Q: The target is protein GrpE from Chloroflexota: MNRWIKQNKPGLTRNLGRIMSKEKQSKKDESREQEIVEETPVEAPAAEMEAVEDSAALDELRQLLTDAQEESSKNLDGWQRAQAEFMNYRKRMERDQARIYEDAAARVIKSFLPLMDDLNRALQNAPAAGEAGEWATGIELVYRKMQFILENEGVTLIESEGQMFDPNLHEAISQSESPDHESGQIIEVIQQGYMIGDRVLRAALVRVAS

The starting design is a 74-residue minibinder: SSERMYELFIRILRLGLEYLERVLRNPEPDPEEFREIKELLEEAAEVMAGGIDEENERRLEEIERKIRELLRRS

Where do they meet?

A: On a helical, largely hydrophobic surface of GrpE. The binder's first helix runs from target Glu131 and Trp135, past Val142 and Ile149, to Tyr101. Its second helix lies against target Val108, Ser111 and Phe112. Every structure and binding outcome here is computed, and nothing has been measured.

Q: The first round changes binder leucine 20 to glycine and lysine 38 to methionine. Is that at least as good as the start?

A: No, it is predicted to fall short. Leu20 rests against target Phe112 and Ile149, and Lys38 against Ser111, but the variant has no reliable placement. Glycine removes a hydrophobic side chain and loosens helices, a plausible cause, though the two mutations cannot be separated. The start remains the running best.

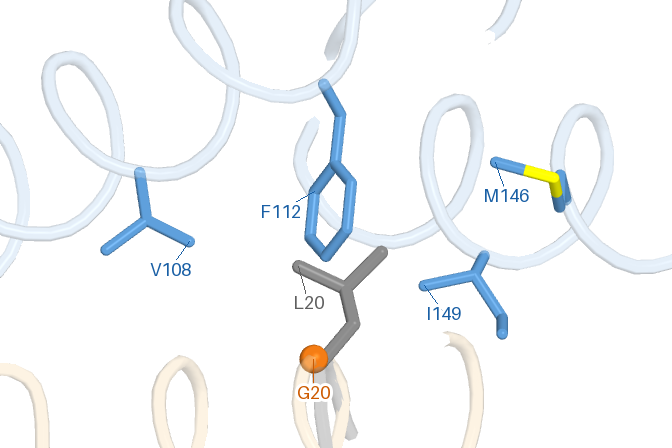
Binder leucine 20 to glycine near target Phe112 and Ile149, with the old side chain gray, the new one orange and target residues blue. In every panel, a dashed line is a polar contact in that particular model; the text follows the consensus of the predictions, so the two can differ.

Q: Do tyrosine 6 to phenylalanine and leucine 41 to isoleucine make it bind better?

A: No, it is predicted to bind worse. Binder Tyr6 lies on target Trp135, and Leu41 on target Phe112. Losing a hydroxyl and moving a branch seem mild, yet the model no longer settles on a binding position. Either mutation could be responsible.

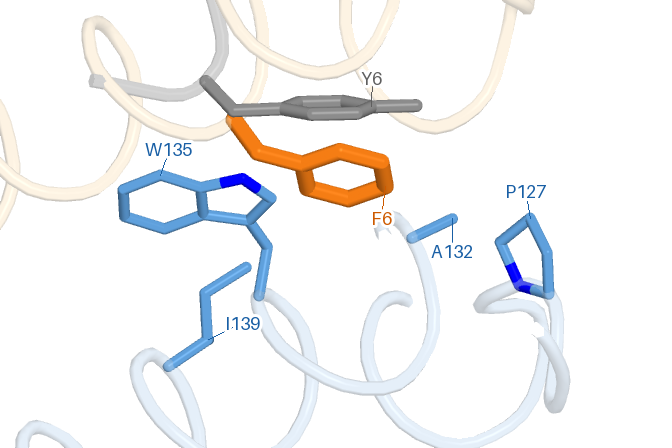
Binder tyrosine 6 to phenylalanine near target Trp135 and Ile139.

Q: How do arginine 35 to glutamate and alanine 45 to leucine alter the interaction?

A: The modelled interaction is enhanced. Both sit in the second helix, and neither starts with a steady target contact. Glu35 still has none, but Leu45 reaches target Leu115 and Asp118, and binder Leu41 also gains Leu115. The wider hydrophobic contact may outweigh a lost salt bridge between binder Glu21 and target Lys145, although Glu35 could help indirectly. Both mutations enter the running best.

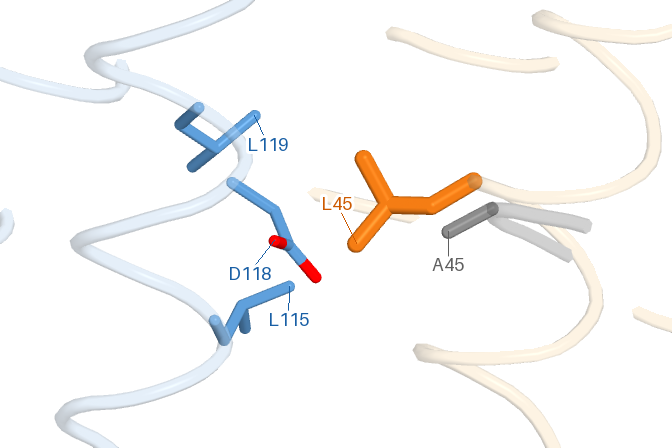
Binder alanine 45 to leucine near target Leu115, Asp118 and Leu119.

Q: What comes of leucine 20 to isoleucine with phenylalanine 34 to tyrosine?

A: A reduction in predicted binding. Binder Leu20 and Phe34 both touch target Phe112, and Phe34 also covers Val108 and Ser111. The variant's placement is uncertain. A shifted branch or an added hydroxyl may fit this shared patch poorly, so the pair is dropped.

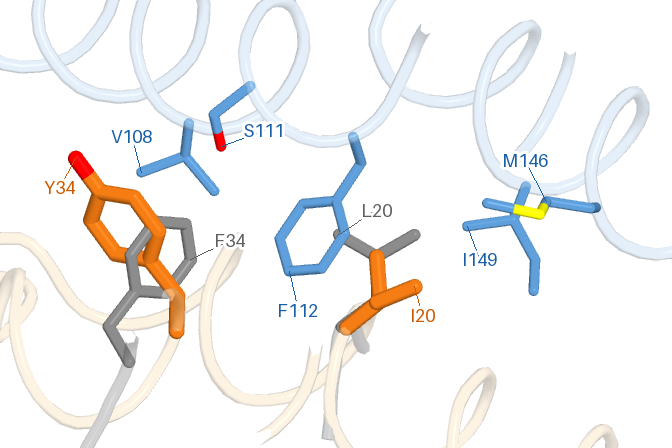
Binder phenylalanine 34 to tyrosine and leucine 20 to isoleucine near target Val108, Phe112 and Ile149.

Q: Does phenylalanine 34 to alanine, alone, clear the bar of the running best?

A: Yes, it is predicted to surpass it by far. Of the ring's three target partners, Ala34 keeps only Val108. The binder's loop contacts rearrange: Pro29 replaces Pro27 against target Tyr101 and Ala104, and Glu28 reaches target Ile100. The bulky ring may have prevented this end of the binder from seating well. Ala34 is carried forward.

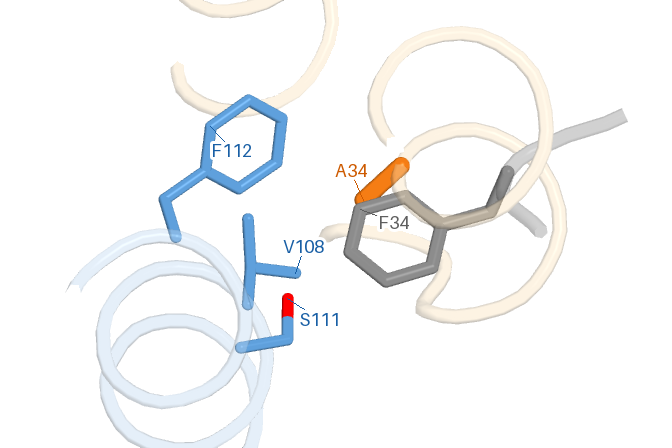
Binder phenylalanine 34 to alanine near target Val108, Ser111 and Phe112.

Q: Is binding better with tyrosine 6 to arginine and leucine 24 to valine?

A: No, it is expected to be far worse. Binder Arg6 stays on target Trp135 and forms a salt bridge with Glu131. Val24, however, loses Leu24's contacts with target Ala105 and Val108 and its backbone hydrogen bond to Tyr101, and the whole binder shifts. Valine may be too short to anchor this end of the first helix.

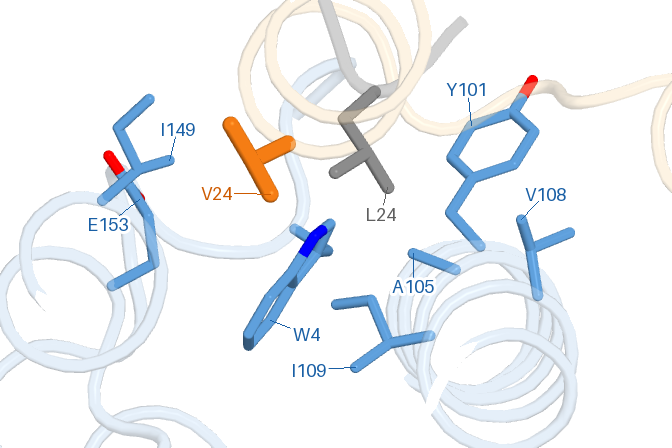
Binder leucine 24 to valine near target Tyr101, Ala105, Val108 and Ile109.

Q: What does methionine 48 to alanine do to the interaction?

A: The computed interaction is greatly diminished. Neither residue holds a steady target contact from this second-helix position, so the contacts leave the loss unexplained. Methionine might support the binder's own fold, and it stays.

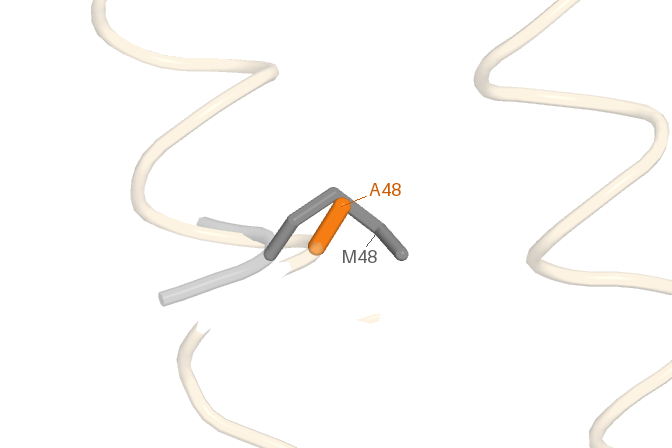
Binder methionine 48 to alanine, with no target residue close enough to be drawn.

Q: What is the outcome of leucine 13 to tyrosine with leucine 41 to proline?

A: A large predicted reduction. Binder Leu13 touches target Val142, whereas Tyr13 lies against Leu115, Asp118 and Leu119, hydrogen-bonding to Asp118. Binder Pro41 still touches target Leu115, but proline tends to break helices. Strain in the second helix or the displaced contact at 13 could outweigh the new bond.

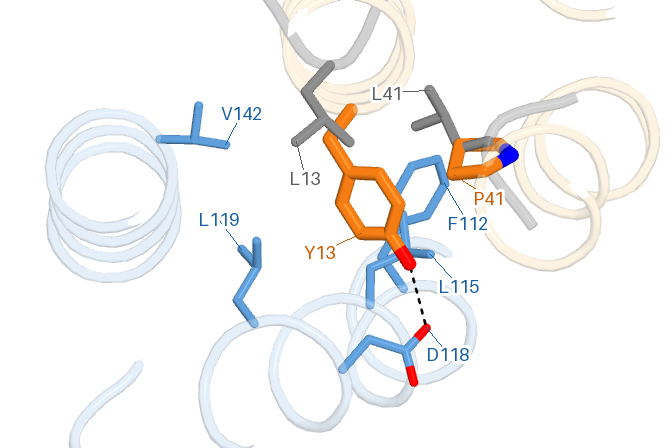
Binder leucine 13 to tyrosine and leucine 41 to proline near target Leu115, Asp118 and Val142.

Q: Does glutamate 42 to arginine at least match the running best?

A: No, the prediction falls far short. Binder Glu42 has no steady target contact here, and Arg42 only grazes target Leu115, with no salt bridge to nearby Asp118. Binder Ala34 also loses target Val108, but these small changes hardly explain so large a drop.

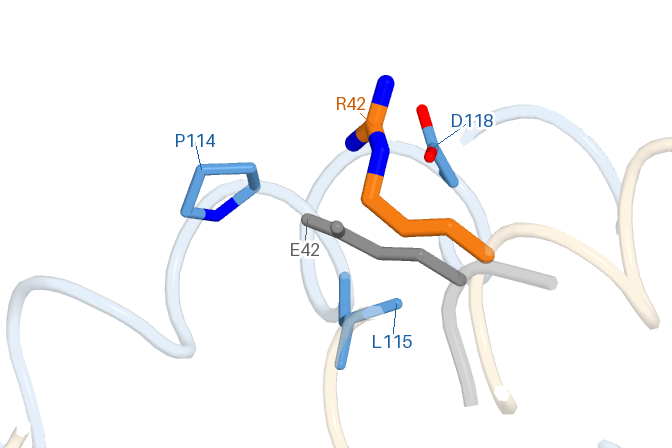
Binder glutamate 42 to arginine near target Pro114, Leu115 and Asp118.

Q: Do isoleucine 10 to phenylalanine and lysine 38 to alanine improve binding?

A: Yes, predicted binding goes up. Binder Ile10 touches only target Gly138, while Phe10 adds Trp135 and Ile139. Glycine has no side chain, which probably leaves room for a ring. Binder Ala38 keeps lysine's contacts with target Ser111 and Phe112 using much less bulk. Neither mutation can take sole credit, and both join the running best.

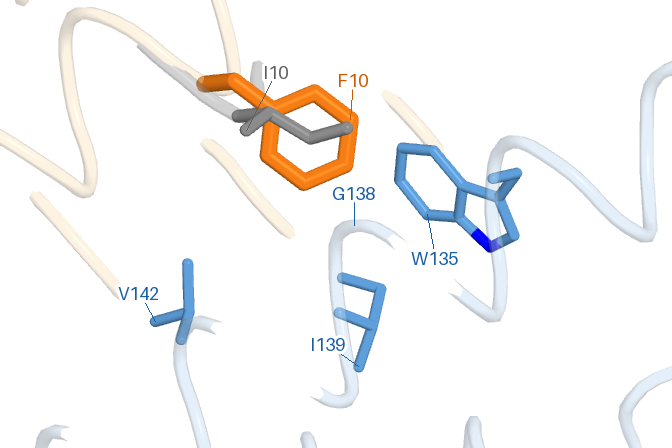
Binder isoleucine 10 to phenylalanine near target Trp135, Gly138 and Ile139.

Q: How is the interaction affected by glutamate 21 to leucine and alanine 34 to lysine?

A: It is sharply diminished in the prediction. Binder Glu21 lies on target Ile149 and Ala34 on target Val108, and the variant finds no dependable pose. A long, charged residue at 34 may restore the crowding that alanine seemed to relieve, though Leu21 could contribute.

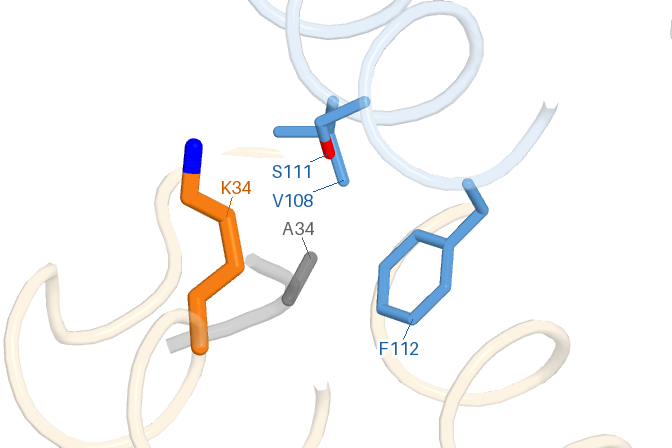
Binder alanine 34 to lysine near target Val108, Ser111 and Phe112.

Q: What results from leucine 24 to isoleucine?

A: A reduction in modelled binding. Binder Ile24 retains target Ile109 and Glu153 but, like valine, loses Ala105, Val108 and the backbone bond to Tyr101. Isoleucine and leucine are the same size, so shape seems to matter: branching next to the backbone apparently suits this pocket poorly.

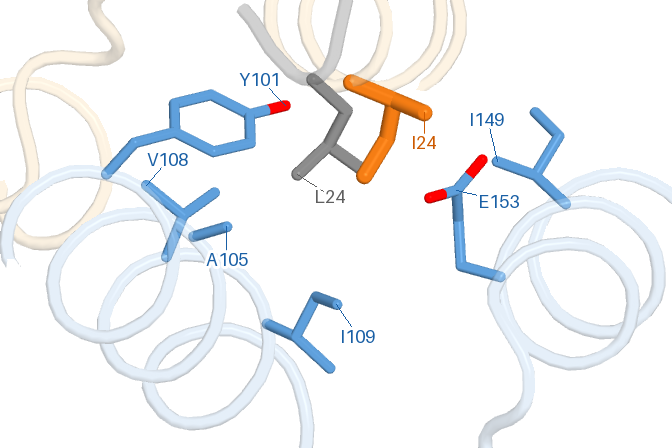
Binder leucine 24 to isoleucine near target Ala105, Val108, Ile109 and Glu153.

Q: Is a variant with phenylalanine 10 to histidine and leucine 17 to isoleucine as good as the running best?

A: Yes, it is predicted to roughly match it. Binder Ile17 keeps leucine's contacts with target Val142, Lys145 and Met146. His10 touches only target Gly138, so phenylalanine's extra contacts may not be essential. With no gain, neither mutation is adopted.

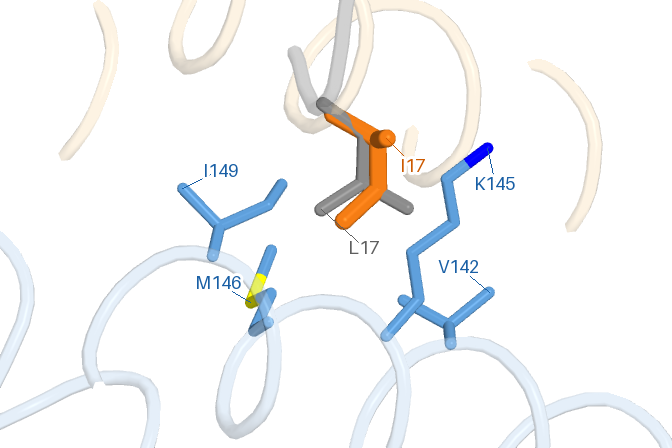
Binder leucine 17 to isoleucine near target Val142, Lys145 and Met146.

Q: Do serine 2 to aspartate and leucine 40 to valine strengthen binding?

A: No, predicted binding stays about the same. Binder Asp2 trades a hydrogen bond to target Glu131 for a nearby like charge, perhaps tolerable because the helix tip is exposed to water. Binder position 40 has no steady target contact either way. The running best stands.

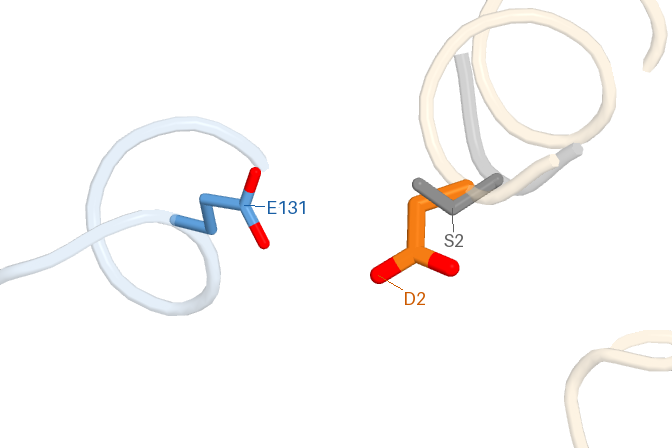
Binder serine 2 to aspartate near target Glu131.

Q: How does proline 29 to tryptophan change the interaction?

A: The predicted interaction is much weaker. Trp29, in the binder's loop, still touches target Tyr101 and Ala104, but binder Leu24 loses target Val108 and binder Pro31 loses Ala104. Replacing a compact, rigid residue with a large ring probably unsettles the neighboring packing.

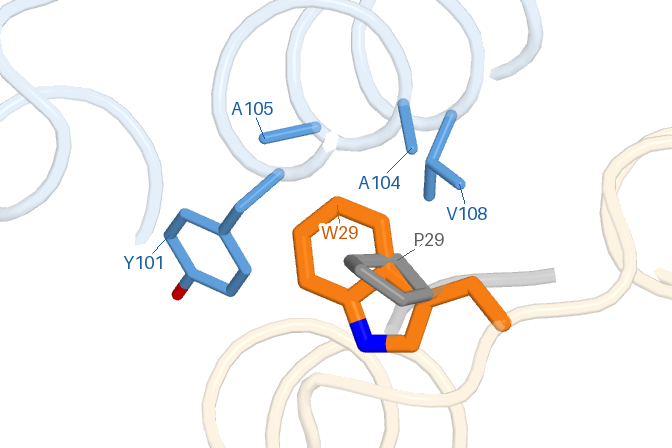
Binder proline 29 to tryptophan near target Tyr101, Ala104 and Val108.

Q: What is the outcome of tyrosine 6 to arginine by itself?

A: No meaningful shift is predicted, and tyrosine stays. Binder Arg6 keeps target Trp135 and turns the contact with Glu131 into a salt bridge, which may be too exposed to add much. This points to Val24 as the main cause of the earlier pair's loss, although the surrounding design has since changed.

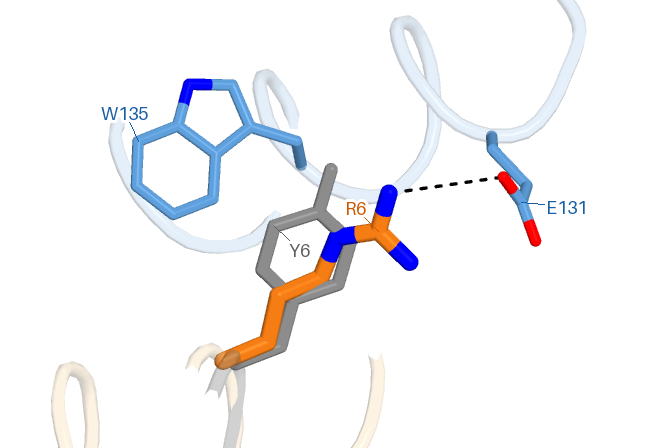
Binder tyrosine 6 to arginine near target Glu131 and Trp135.

Q: Does leucine 24 to aspartate with leucine 41 to phenylalanine meet the standard of the running best?

A: No, it is computed to fall far below it. Binder Asp24 loses all of leucine's packing and its backbone bond, and puts a negative charge near target Glu153. Binder Phe41 keeps target Phe112 and Leu115, so aspartate is the likelier cause.

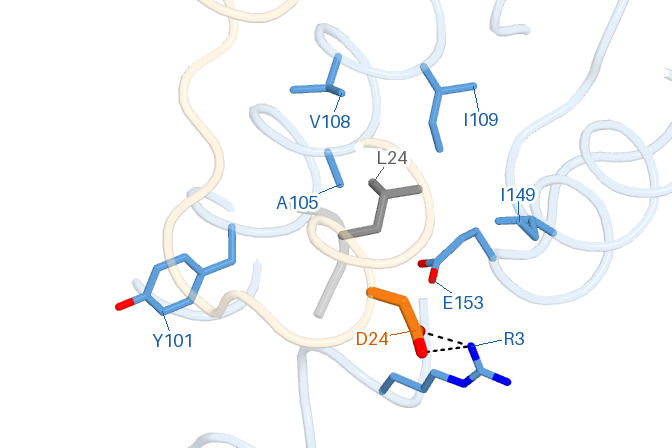
Binder leucine 24 to aspartate near target Val108, Ile109 and Glu153.

Q: Does it bind better with glutamate 21 to aspartate and leucine 41 to methionine?

A: No, expected binding is about unchanged. The shorter binder Asp21 only brushes target Ile149. Met41 keeps target Leu115 and gives up Phe112, which binder Ile37 picks up, perhaps compensating. Neither mutation is kept.

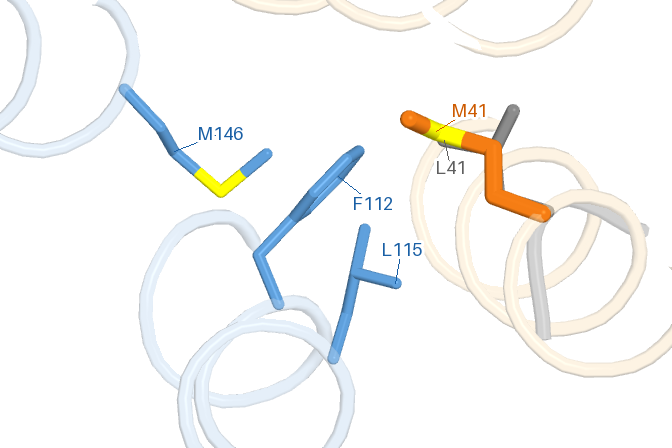
Binder leucine 41 to methionine near target Phe112 and Leu115.

Q: Which design is best overall?

A: The one combining Phe10, Ala34, Glu35, Ala38 and Leu45. It has a confidently modelled interface and is predicted to bind far better than the start: SSERMYELFFRILRLGLEYLERVLRNPEPDPEEAEEIAELLEEALEVMAGGIDEENERRLEEIERKIRELLRRS

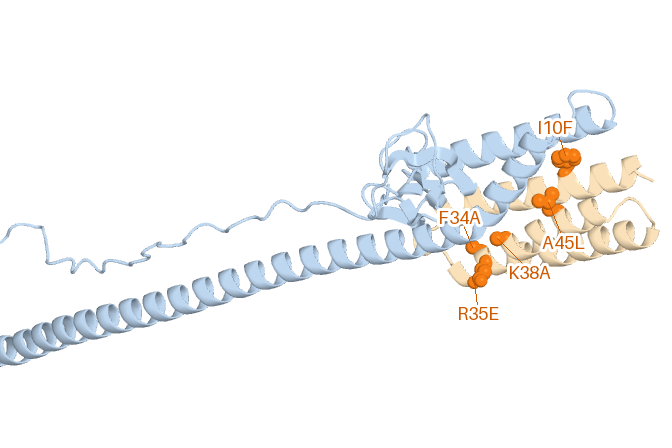
The final complex, with the target pale blue, the binder pale orange and side chains that differ from the start as orange spheres.

Q: What does this target want from a binder?

A: The predictions favor a hydrophobic stripe along the binder's first helix. Leu24 is its clearest anchor, among target Ala105, Val108 and Ile109, and even isoleucine does worse there. Leu20 covers target Phe112 and Ile149, while Leu13 and Leu17 meet Val142. Binder Tyr6 and Phe10 lie against target Trp135, though arginine at 6 and histidine at 10 appear tolerated.

In the binder's loop and second helix, they favor compact residues: Pro29 against target Tyr101 and Ala104, and above all Ala34 against Val108. Ala38 and Leu45 also belong to improved designs, each with a partner mutation. Leucine or methionine at 41 suits target Leu115. Binder Glu42 and Met48 are worth keeping, and in the final model they touch target Pro114 and Trp135, respectively.

The predictions argue against bulk at binder positions 29 and 34, short or charged residues at 24, and probably glycine or proline within the contacting helices. Polar contacts with target Glu131 appear to matter little beside how well the hydrophobic surfaces fit.